How can a small helical protein grip a site where greasy and aromatic side chains lie among charged ones? It has to cover the nonpolar surface without leaving polar groups short of partners. The target here is a Bet v I/Major latex protein domain-containing protein from Kalanchoe fedtschenkoi, and the binder is a 63-residue minibinder.

Target sequence: MGVISNTYEFTVPVAPSRMFKAMGDTKNNLIPTLMPHIIKSIEFVGDGGVGTIKITNFVDASPVKYVKHRFDEIDEENYYCKFTLFEGDFGDDYDKLDCIVHEVKLEASGDGGSICNLSNHYHTKGEFVPKEEDIKVGEEQDKAIHVALVEHLVANPHLYA

Starting binder: GKDKSNSFFHKQLLFNVAVLVEIIDDDDEVMDRLRDILKNYDDDEIKEEAIKDAKELLKERDQ

Folding the sequences together gives this model.
């Protein structure tokens, strides 16, 4: 049917270079250690560049069992990444969504931190239209996950310096 | 819950509950954040399920 998009910003007290490296790190597998009661494992198929597939496996108790993202664009100079959620345990709505395309852009905030601009593009099938409240939950989830990463980077100023 | 319990967005809401419990140490703060998220929802059954799941996860975490 179409594309429903939302864009939002938030500010974090971590420099864009550190933030971008941490978000894109395919070697240290940091995120599972930050959320051990939710994330069972993260696997990467590829070299970490464009075309790499990230497979996130959640713990058995999770309502979502796994998701797969593909890196579509990576611009390290401008702190921009585009990646697509193209497969996962979506239940009955699997036939209603084609994918969700995510865009992340980081800019210096002027005080040593980052302005994080995130866009989510819901590609829908047929006549399905996501509800506004459901899109807001996705936004709150993104923010919450970034909080965990930011707290770790603040506590460990040598990481990705 | 109902047939809706197997939808992507329903699963997303319940997953977000698990994320809040994982990253926020203070039980009252978890519940405050969850209530703020739920204020936009019309479906009382989904809201009750999310609150129940949060309380169960907090109980397990606090053991």
């Amino acid at each position: 049917m179409g594309v429903i998009s939302n864009t939002y910003e938030f500010t974090v007290p971590v420099a864009p270079s550190r933030m971008f490296k941490a978000m894109g790190d395919t070697k240290n597998n940091l995120i599972p250690t930050l959320m051990p009661h939710i994330i069972k494992s993260i696997e990467f198929v590829g070299d970490g560049g464009v075309g790499t597939i990230k497979i996130t496996n959640f713990v058995d108790a999770s309502p979502v069992k796994y998701v797969k993202h593909r890196f579509d664009e990576i611009d390290e100079e401008n702190y921009y990444c585009k990646f697509t959620l193209f497969e996962g345990d979506f239940g009955d709505d699997y036939d209603k969504l084609d994918c969700i395309v995510h865009e992340v852009k980081l800019e210096a905030s002027g005080d040593g931190g980052s302005i994080c601009n995130l866009s989510n593009h819901y590609h829908t099938k047929g006549e399905f239209v996501p509800k506004e409240e459901d899109i807001k939950v996705g936004e709150e989830q993104d923010k919450a996950i970034h909080v965990a990463l930011v707290e770790h980077l603040v506590a460990n100023p040598h990481l990705y310096a | 819950g109902k047939d809706k319990s197997n939808s992507f967005f329903h699963k997303q809401l319940l997953f977000n509950v698990a994320v809040l419990v994982e990253i926020i140490d203070d039980d009252d703060e978890v519940m405050d954040r969850l209530r703020d998220i739920l204020k936009n929802y019309d479906d009382d059954e989904i809201k009750e399920e999310a609150i129940k799941d949060a309380k169960e996860l907090l109980k397990e975490r606090d053991q």

All structures and effects on binding described here come from computation, not experiment. Mutations are always in the binder. Each design is made from, and compared with, the incumbent, the best design so far.

Problem: Design 1 changes Phe8 to Tyr and Tyr41 to Ala. Phe8 lies against target Phe90, Asp93, Leu97 and Ile100, while Tyr41 touches target Glu133 and Val137 and hydrogen-bonds to Asp134. What happens?

Solution: Predicted affinity decreases sharply, and the binder sits differently. Tyr8 leaves target Leu97 and Ile100, and Ala41 makes no lasting contact. Either loss could be responsible.

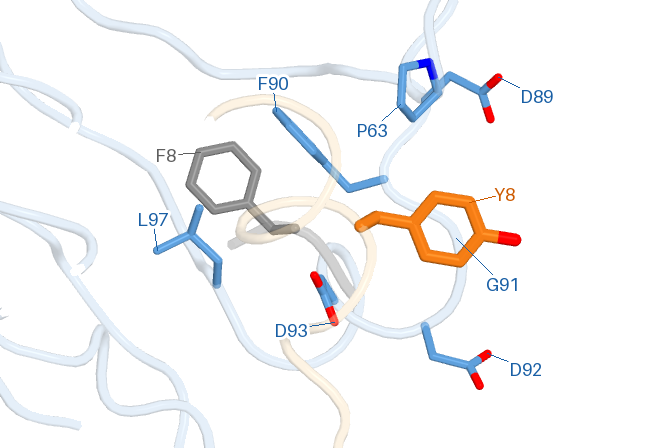
Phe8 to Tyr near target Phe90, Asp93 and Leu97, with the old side chain gray, the new one orange and target residues blue. Dashes in these pictures mark polar contacts in a single prediction; the text follows the consensus of the predictions, so the two can differ.

Problem: Design 2 changes Phe15 to Trp and Glu22 to Ile. Phe15 contacts target Ile38, Phe58, Val64 and Gln141. Glu22 rests on target Met35, His37 and Ile38, hydrogen-bonding to the side chain and backbone of His37. How do larger or greasier replacements fare?

Solution: The predicted effect is strongly negative, and no reliable pose emerges. Trp may be too bulky, and Ile cannot supply those hydrogen bonds.

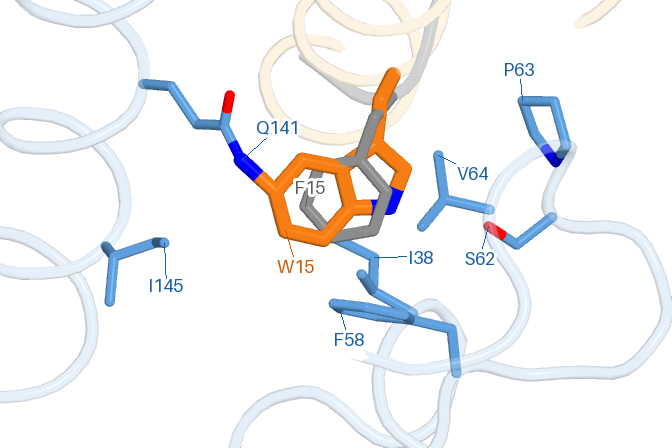
Phe15 to Trp beside target Ile38, Phe58, Val64 and Gln141.

Problem: Design 3 changes Glu22, the partner of target His37, to Tyr, and Ile23, which touches target Ala144 and Ala148, to Thr. What follows?

Solution: Predicted affinity decreases. Tyr22 meets target His37 and Ile38 without hydrogen bonds, and Thr23 only grazes Met35. Binder Phe15, Ala18 and Val19 also lose contacts, suggesting that this stretch of helix sits less snugly.

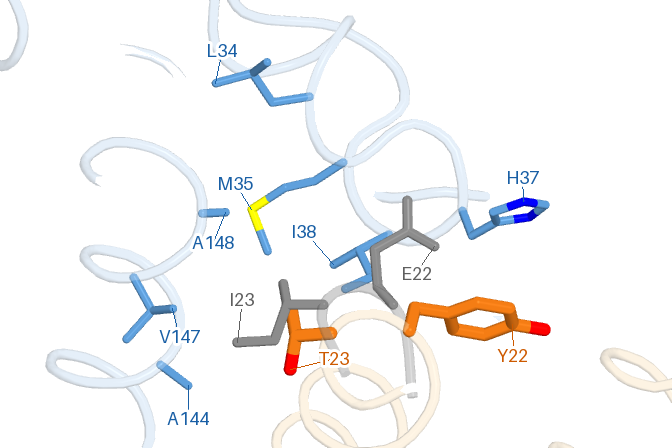
Glu22 to Tyr and Ile23 to Thr near target His37, Ile38 and Ala144.

Problem: Design 4 changes Asn6 to Gly and Asp53 to Tyr. Asn6, in a loop, forms a backbone hydrogen bond with target Asp92, while Asp53, in the third helix, has no stable contact. Does either matter?

Solution: Predicted affinity increases, and this design becomes the incumbent. Gly6 keeps the backbone bond, and Tyr53 brushes target Ala61, Ser62 and Pro63. Binder Phe8 gains target Leu85, Lys11 bonds to the Pro63 backbone, and Val19 gains Ala144, although Phe15 loses Val64. A more flexible loop may help the first helix settle, but the credit cannot be divided.

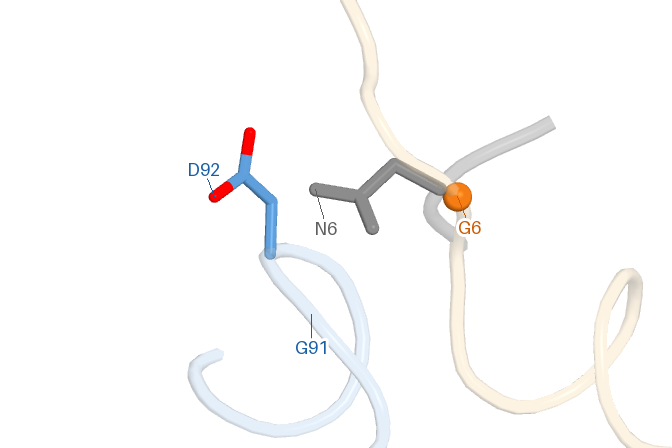
Asn6 to Gly beside target Gly91 and Asp92.

Problem: Design 5 changes Gln12 to Tyr and Leu14 to Phe. Gln12 bonds to the backbone of target Asp134 and touches Val137, and Leu14 rests on target Pro63. What do rings do here?

Solution: The predicted effect is strongly negative. Tyr12 trades its partners for target Gly138 and Gln141, while Phe14 stays on Pro63. Binder Phe8 and Phe9 lose nonpolar contacts, perhaps because the added bulk displaces them.

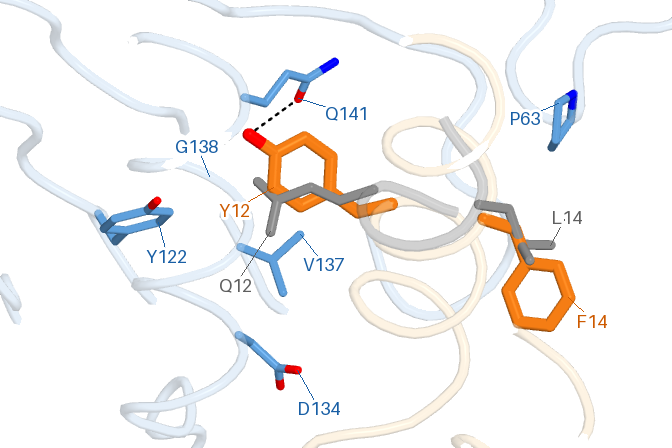
Gln12 to Tyr and Leu14 to Phe near target Pro63, Asp134 and Gln141.

Problem: Design 6 changes Phe8 to Leu and Leu14 to Gln. Phe8 now nestles among target Leu85, Phe90, Tyr94, Leu97 and Ile100, and Leu14 covers target Pro63. What is the result?

Solution: Predicted affinity decreases steeply, with no dependable pose. Leu may underfill the pocket, and polar Gln may be a poor cover for proline.

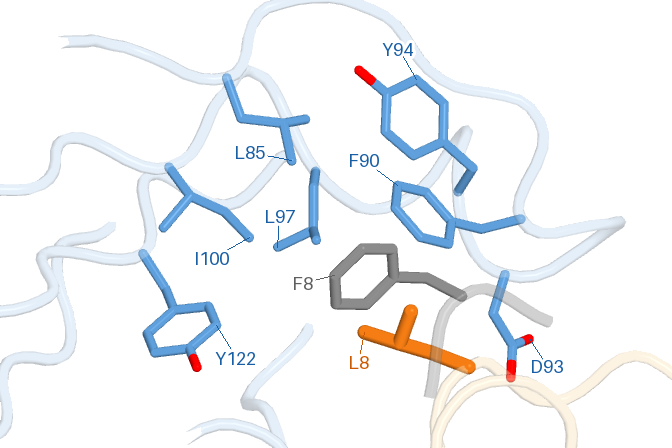
Phe8 to Leu among target Leu85, Phe90, Leu97 and Ile100.

Problem: Design 7 changes Gly6, backbone-bonded to target Asp92, to Gln, and Phe15, against target Ile38, Phe58 and Gln141, to Asn. How do the amides fare?

Solution: The predicted effect is negative. Gln6 loses the backbone bond, Asn15 merely skims the ring's former partners, and binder Gln12 loses its hold. A small polar group probably cannot replace the ring's packing.

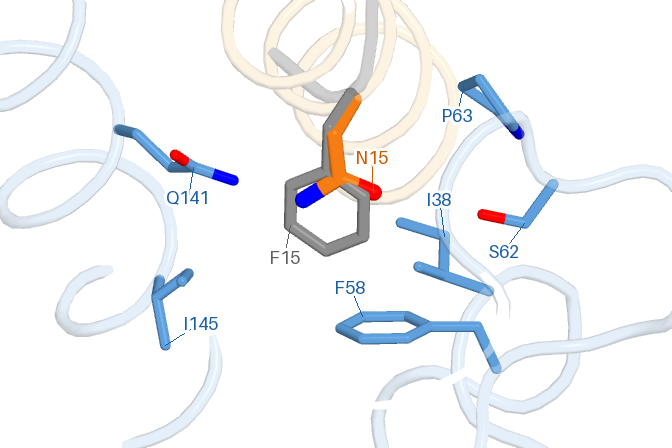
Phe15 to Asn near target Ile38, Phe58 and Gln141.

Problem: Design 8 changes Leu13 to Tyr and Tyr41 to His. Both touch target Val137, and Tyr41 also contacts target Glu133 and bonds to Asp134. What does the exchange do?

Solution: There is a large decrease in predicted affinity. Tyr13 bonds to target Asp134 and touches Val137, but His41 keeps only Glu133, and binder Gln12 loses both partners. The new ring may intrude on an already well-matched polar network.

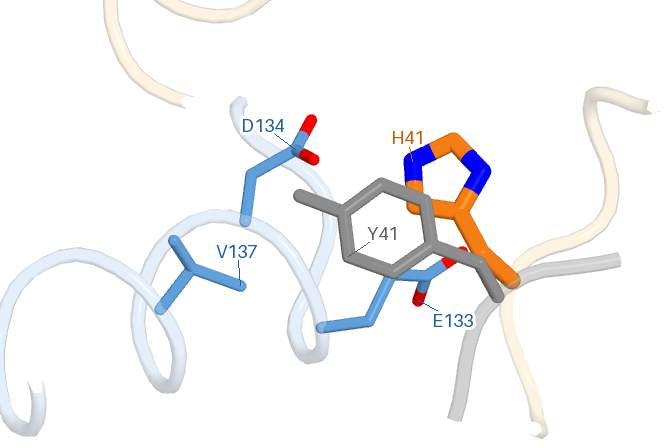
Tyr41 to His beside target Glu133, Asp134 and Val137.

Problem: Design 9 changes Phe8, in the pocket by target Phe90, to Tyr, and Lys11 to Trp. Lys11 forms a salt bridge with target Asp89, bonds to the Pro63 and Asp89 backbones, and touches Val64 and Phe90. Which way does this go?

Solution: Predicted affinity decreases. Tyr8 keeps most pocket contacts, and Trp11 lies against target Phe58, Val64, Val67 and Phe90. That packing may not repay the lost salt bridge, and the Tyr hydroxyl may carry its own cost.

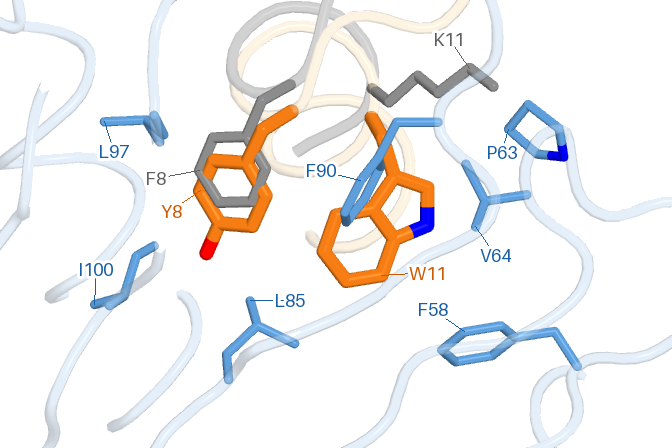
Phe8 to Tyr and Lys11 to Trp near target Phe58, Val64, Phe90 and Leu97.

Problem: Design 10 changes Lys11, paired with target Asp89, to Arg, and Gln12, bonded to the target Asp134 backbone, to Glu. What comes of such similar side chains?

Solution: The predicted effect is strongly negative. Arg11 keeps the salt bridge but loses the bonds to the target backbone, and Glu12 makes only faint contact. Unlike Gln, ionized Glu cannot donate a side-chain hydrogen bond, and target Asp134 may repel it.

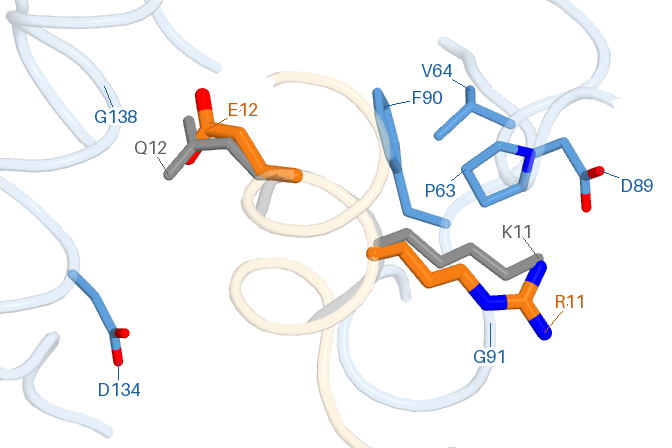
Lys11 to Arg and Gln12 to Glu near target Asp89, Phe90 and Asp134.

Problem: Design 11 changes Phe8, in its nonpolar pocket, to Met, and Asn40, which grazes target Glu133 from the second helix, to Gly. What does added flexibility bring?

Solution: Predicted affinity decreases greatly. Met8 keeps target Phe90 and Leu97 but misses Leu85, Tyr94 and Ile100, suggesting a poorer fit. Gly40 still grazes Glu133 but may weaken its own helix.

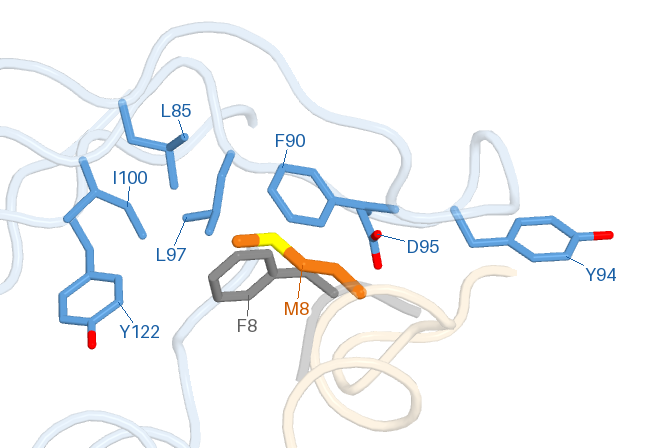
Phe8 to Met among target Leu85, Phe90, Leu97 and Ile100.

Problem: Design 12 changes Leu13, on target Val137, to Glu, and Leu14, on target Pro63, to Phe. How does the interface respond?

Solution: The predicted effect is strongly negative, and the pose is uncertain. A charge against valine is plausibly costly, though Phe14 may share the blame.

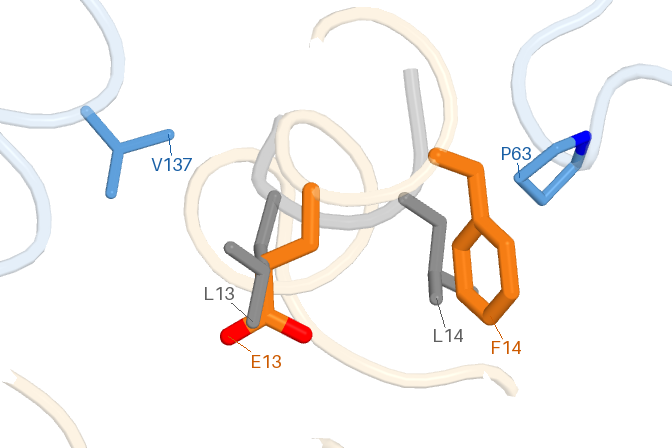
Leu13 to Glu and Leu14 to Phe beside target Pro63 and Val137.

Problem: Design 13 changes Leu13, on target Val137, to Gln, and Ala18, on target Ile38, to Asn. What about neutral polar groups?

Solution: Predicted affinity decreases sharply. Both retain their partners, but binder Phe8 loses target Leu85 and Gln12 loses Val137. Amides probably shed water here without gaining hydrogen bonds in return.

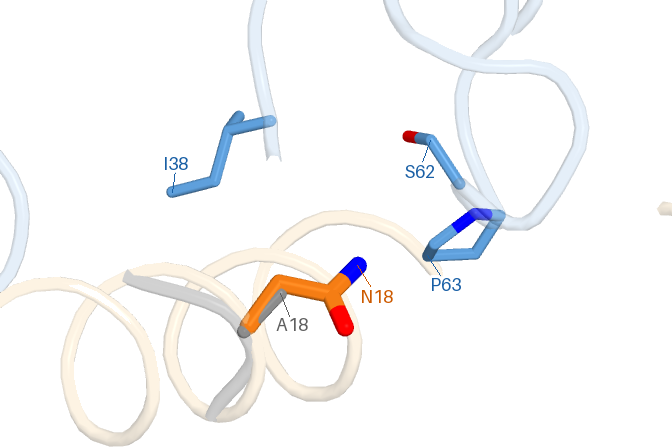
Ala18 to Asn near target Ile38, Ser62 and Pro63.

Problem: Design 14 changes Gly6, bonded to target Asp92, to Phe, and the pocket residue Phe8 to Ile. What happens when the ring changes position?

Solution: A large negative effect is predicted. Phe6 loses the backbone bond and only brushes the target. Ile8 misses target Leu85, Tyr94 and Ile100, probably lacking the ring's reach.

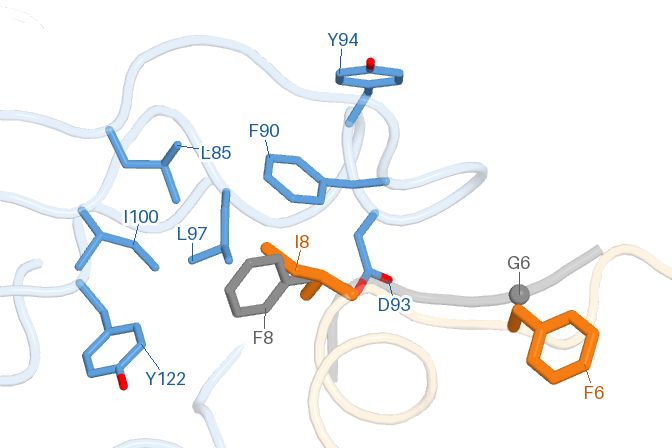
Phe8 to Ile and Gly6 to Phe near target Leu85, Phe90 and Ile100.

Problem: Design 15 changes Gly1, which has no stable contact, to Asn, and Asn16, which touches target Gln141, to Tyr. What is the effect?

Solution: Predicted affinity increases, making this the incumbent. Tyr16 spreads over target Val137, Glu140 and Gln141, with a backbone hydrogen bond to Gln141. Binder Ile37 gains target Lys136 and Val137, while Lys11 loses its bond to Pro63. Since Asn1 stays unengaged, the ring's wider coverage of the target helix is the likelier cause, though it is not tested alone.

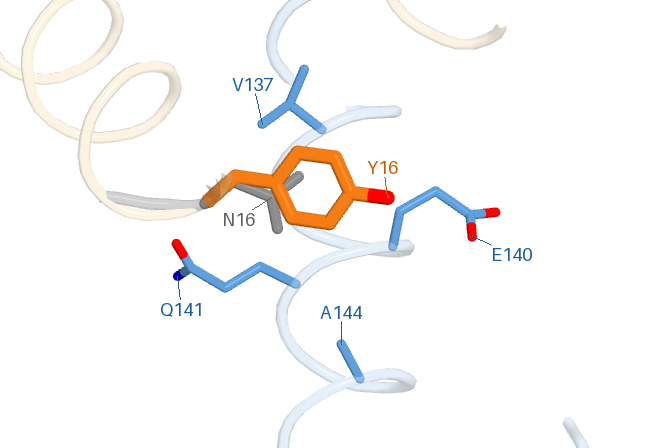
Asn16 to Tyr against target Val137, Glu140 and Gln141.

Problem: Design 16 revisits Glu22 to Tyr and Ile23 to Thr. Glu22 still bonds to target His37, and Ile23 touches target Ala144. Does the new background matter?

Solution: The predicted effect is again negative. Tyr22 lacks the hydrogen bonds, Thr23 makes only light contact, and binder Ala18 and Val19 lose packing, suggesting the same loosening as before.

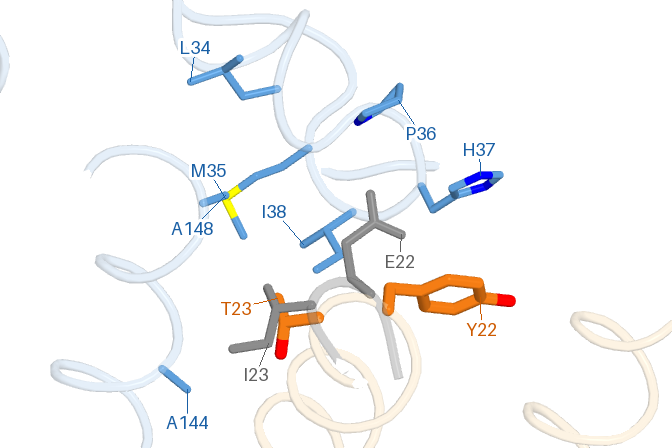
Glu22 to Tyr and Ile23 to Thr near target Met35, His37 and Ala144.

Problem: Design 17 changes Lys4, which grazes target Lys131, to Ser, and Val17, with no steady partner, to Ala. What does trimming them do?

Solution: Predicted affinity is essentially unchanged, so the incumbent stays. Ser4 brushes target Lys96 and Ala17 remains unengaged. Both positions appear peripheral.

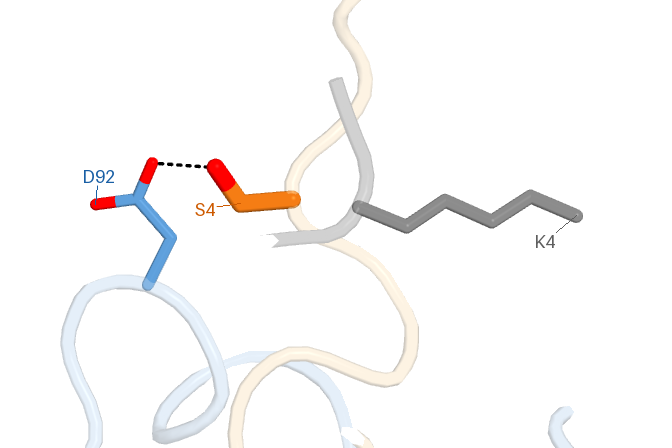
Lys4 to Ser near target Asp92, with the old binder laid onto the new pose.

Problem: Design 18 changes Ser7, lightly touching target Gly91 and Asp95, to Thr, and Ile37, on target Lys136 and Val137, to Met. How do they compare?

Solution: The predicted effect is neutral, and neither mutation is kept. Thr7 meets target Phe90, Met37 adds Glu140, and binder Lys11 regains its bond to Pro63. The contacts do not explain the lack of gain.

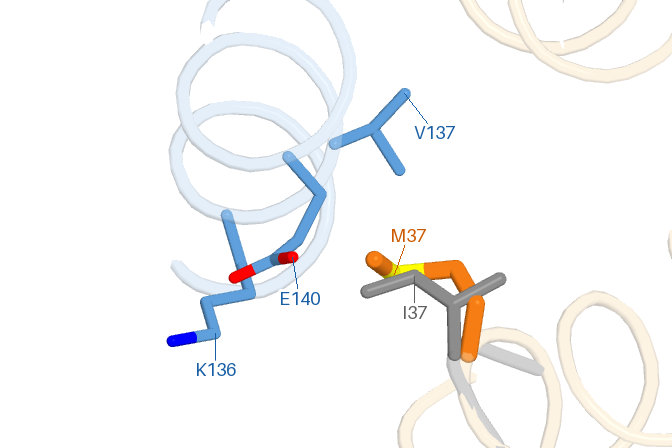
Ile37 to Met beside target Lys136, Val137 and Glu140.

Problem: Design 19 changes Glu22, bonded to target His37, to Tyr, and Glu49, which has no lasting contact, to Lys. What happens with binder Ile23 left intact?

Solution: Predicted affinity decreases. Tyr22 covers target Leu34 through Ile38 and bonds to the Leu34 backbone, while Lys49 stays unengaged. The His37 bonds disappear and binder Ala18 and Val19 again lose packing, which points to Tyr22 as the common cause.

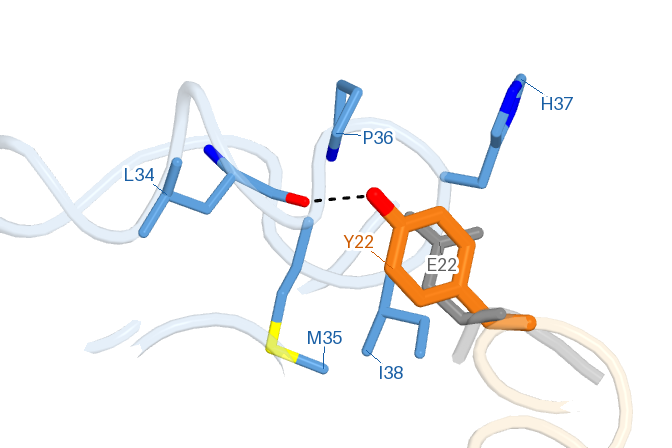
Glu22 to Tyr beside target Leu34, Met35, Pro36, His37 and Ile38.

The best overall is design 15, which carries Gly1 to Asn, Asn6 to Gly, Asn16 to Tyr and Asp53 to Tyr. Its modelled interface is confident, and its predicted affinity is far above that of the start.

Final binder: NKDKSGSFFHKQLLFYVAVLVEIIDDDDEVMDRLRDILKNYDDDEIKEEAIKYAKELLKERDQ

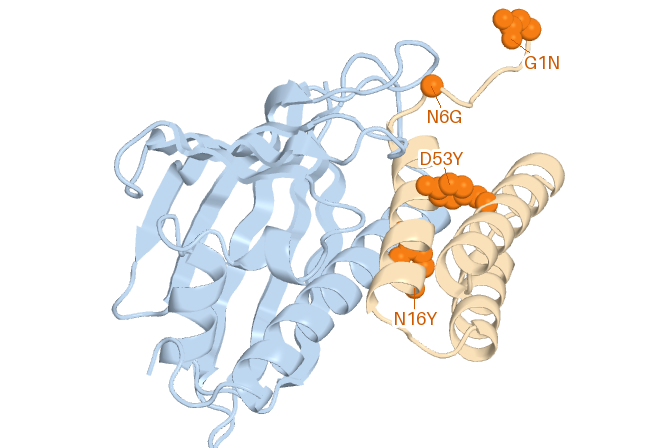
The final complex, with the target pale blue, the binder pale orange and side chains that differ from the start as orange spheres.

What does this target want? Since mutations come in pairs, single-position preferences are inferences. The predictions favor a first helix with Phe8 among target Leu85, Phe90, Leu97 and Ile100, Phe15 against Ile38 and Phe58, and Tyr16 across Val137, Glu140 and Gln141. Binder Phe9, never varied, adds aromatic packing near target Tyr122 and Phe128. Binder Leu13, Leu14, Ala18, Val19 and Ile23 supply nonpolar contacts.

The favored polar anchors are binder Lys11 to target Asp89, Gln12 and Tyr41 to target Asp134, and Glu22 to target His37, with Gly6 in the loop before the helix. The predictions argue against replacing Phe8 or Phe15, putting polar groups on the nonpolar contacts, or trading these anchors for bulkier side chains, even when the new residue touches more of the target.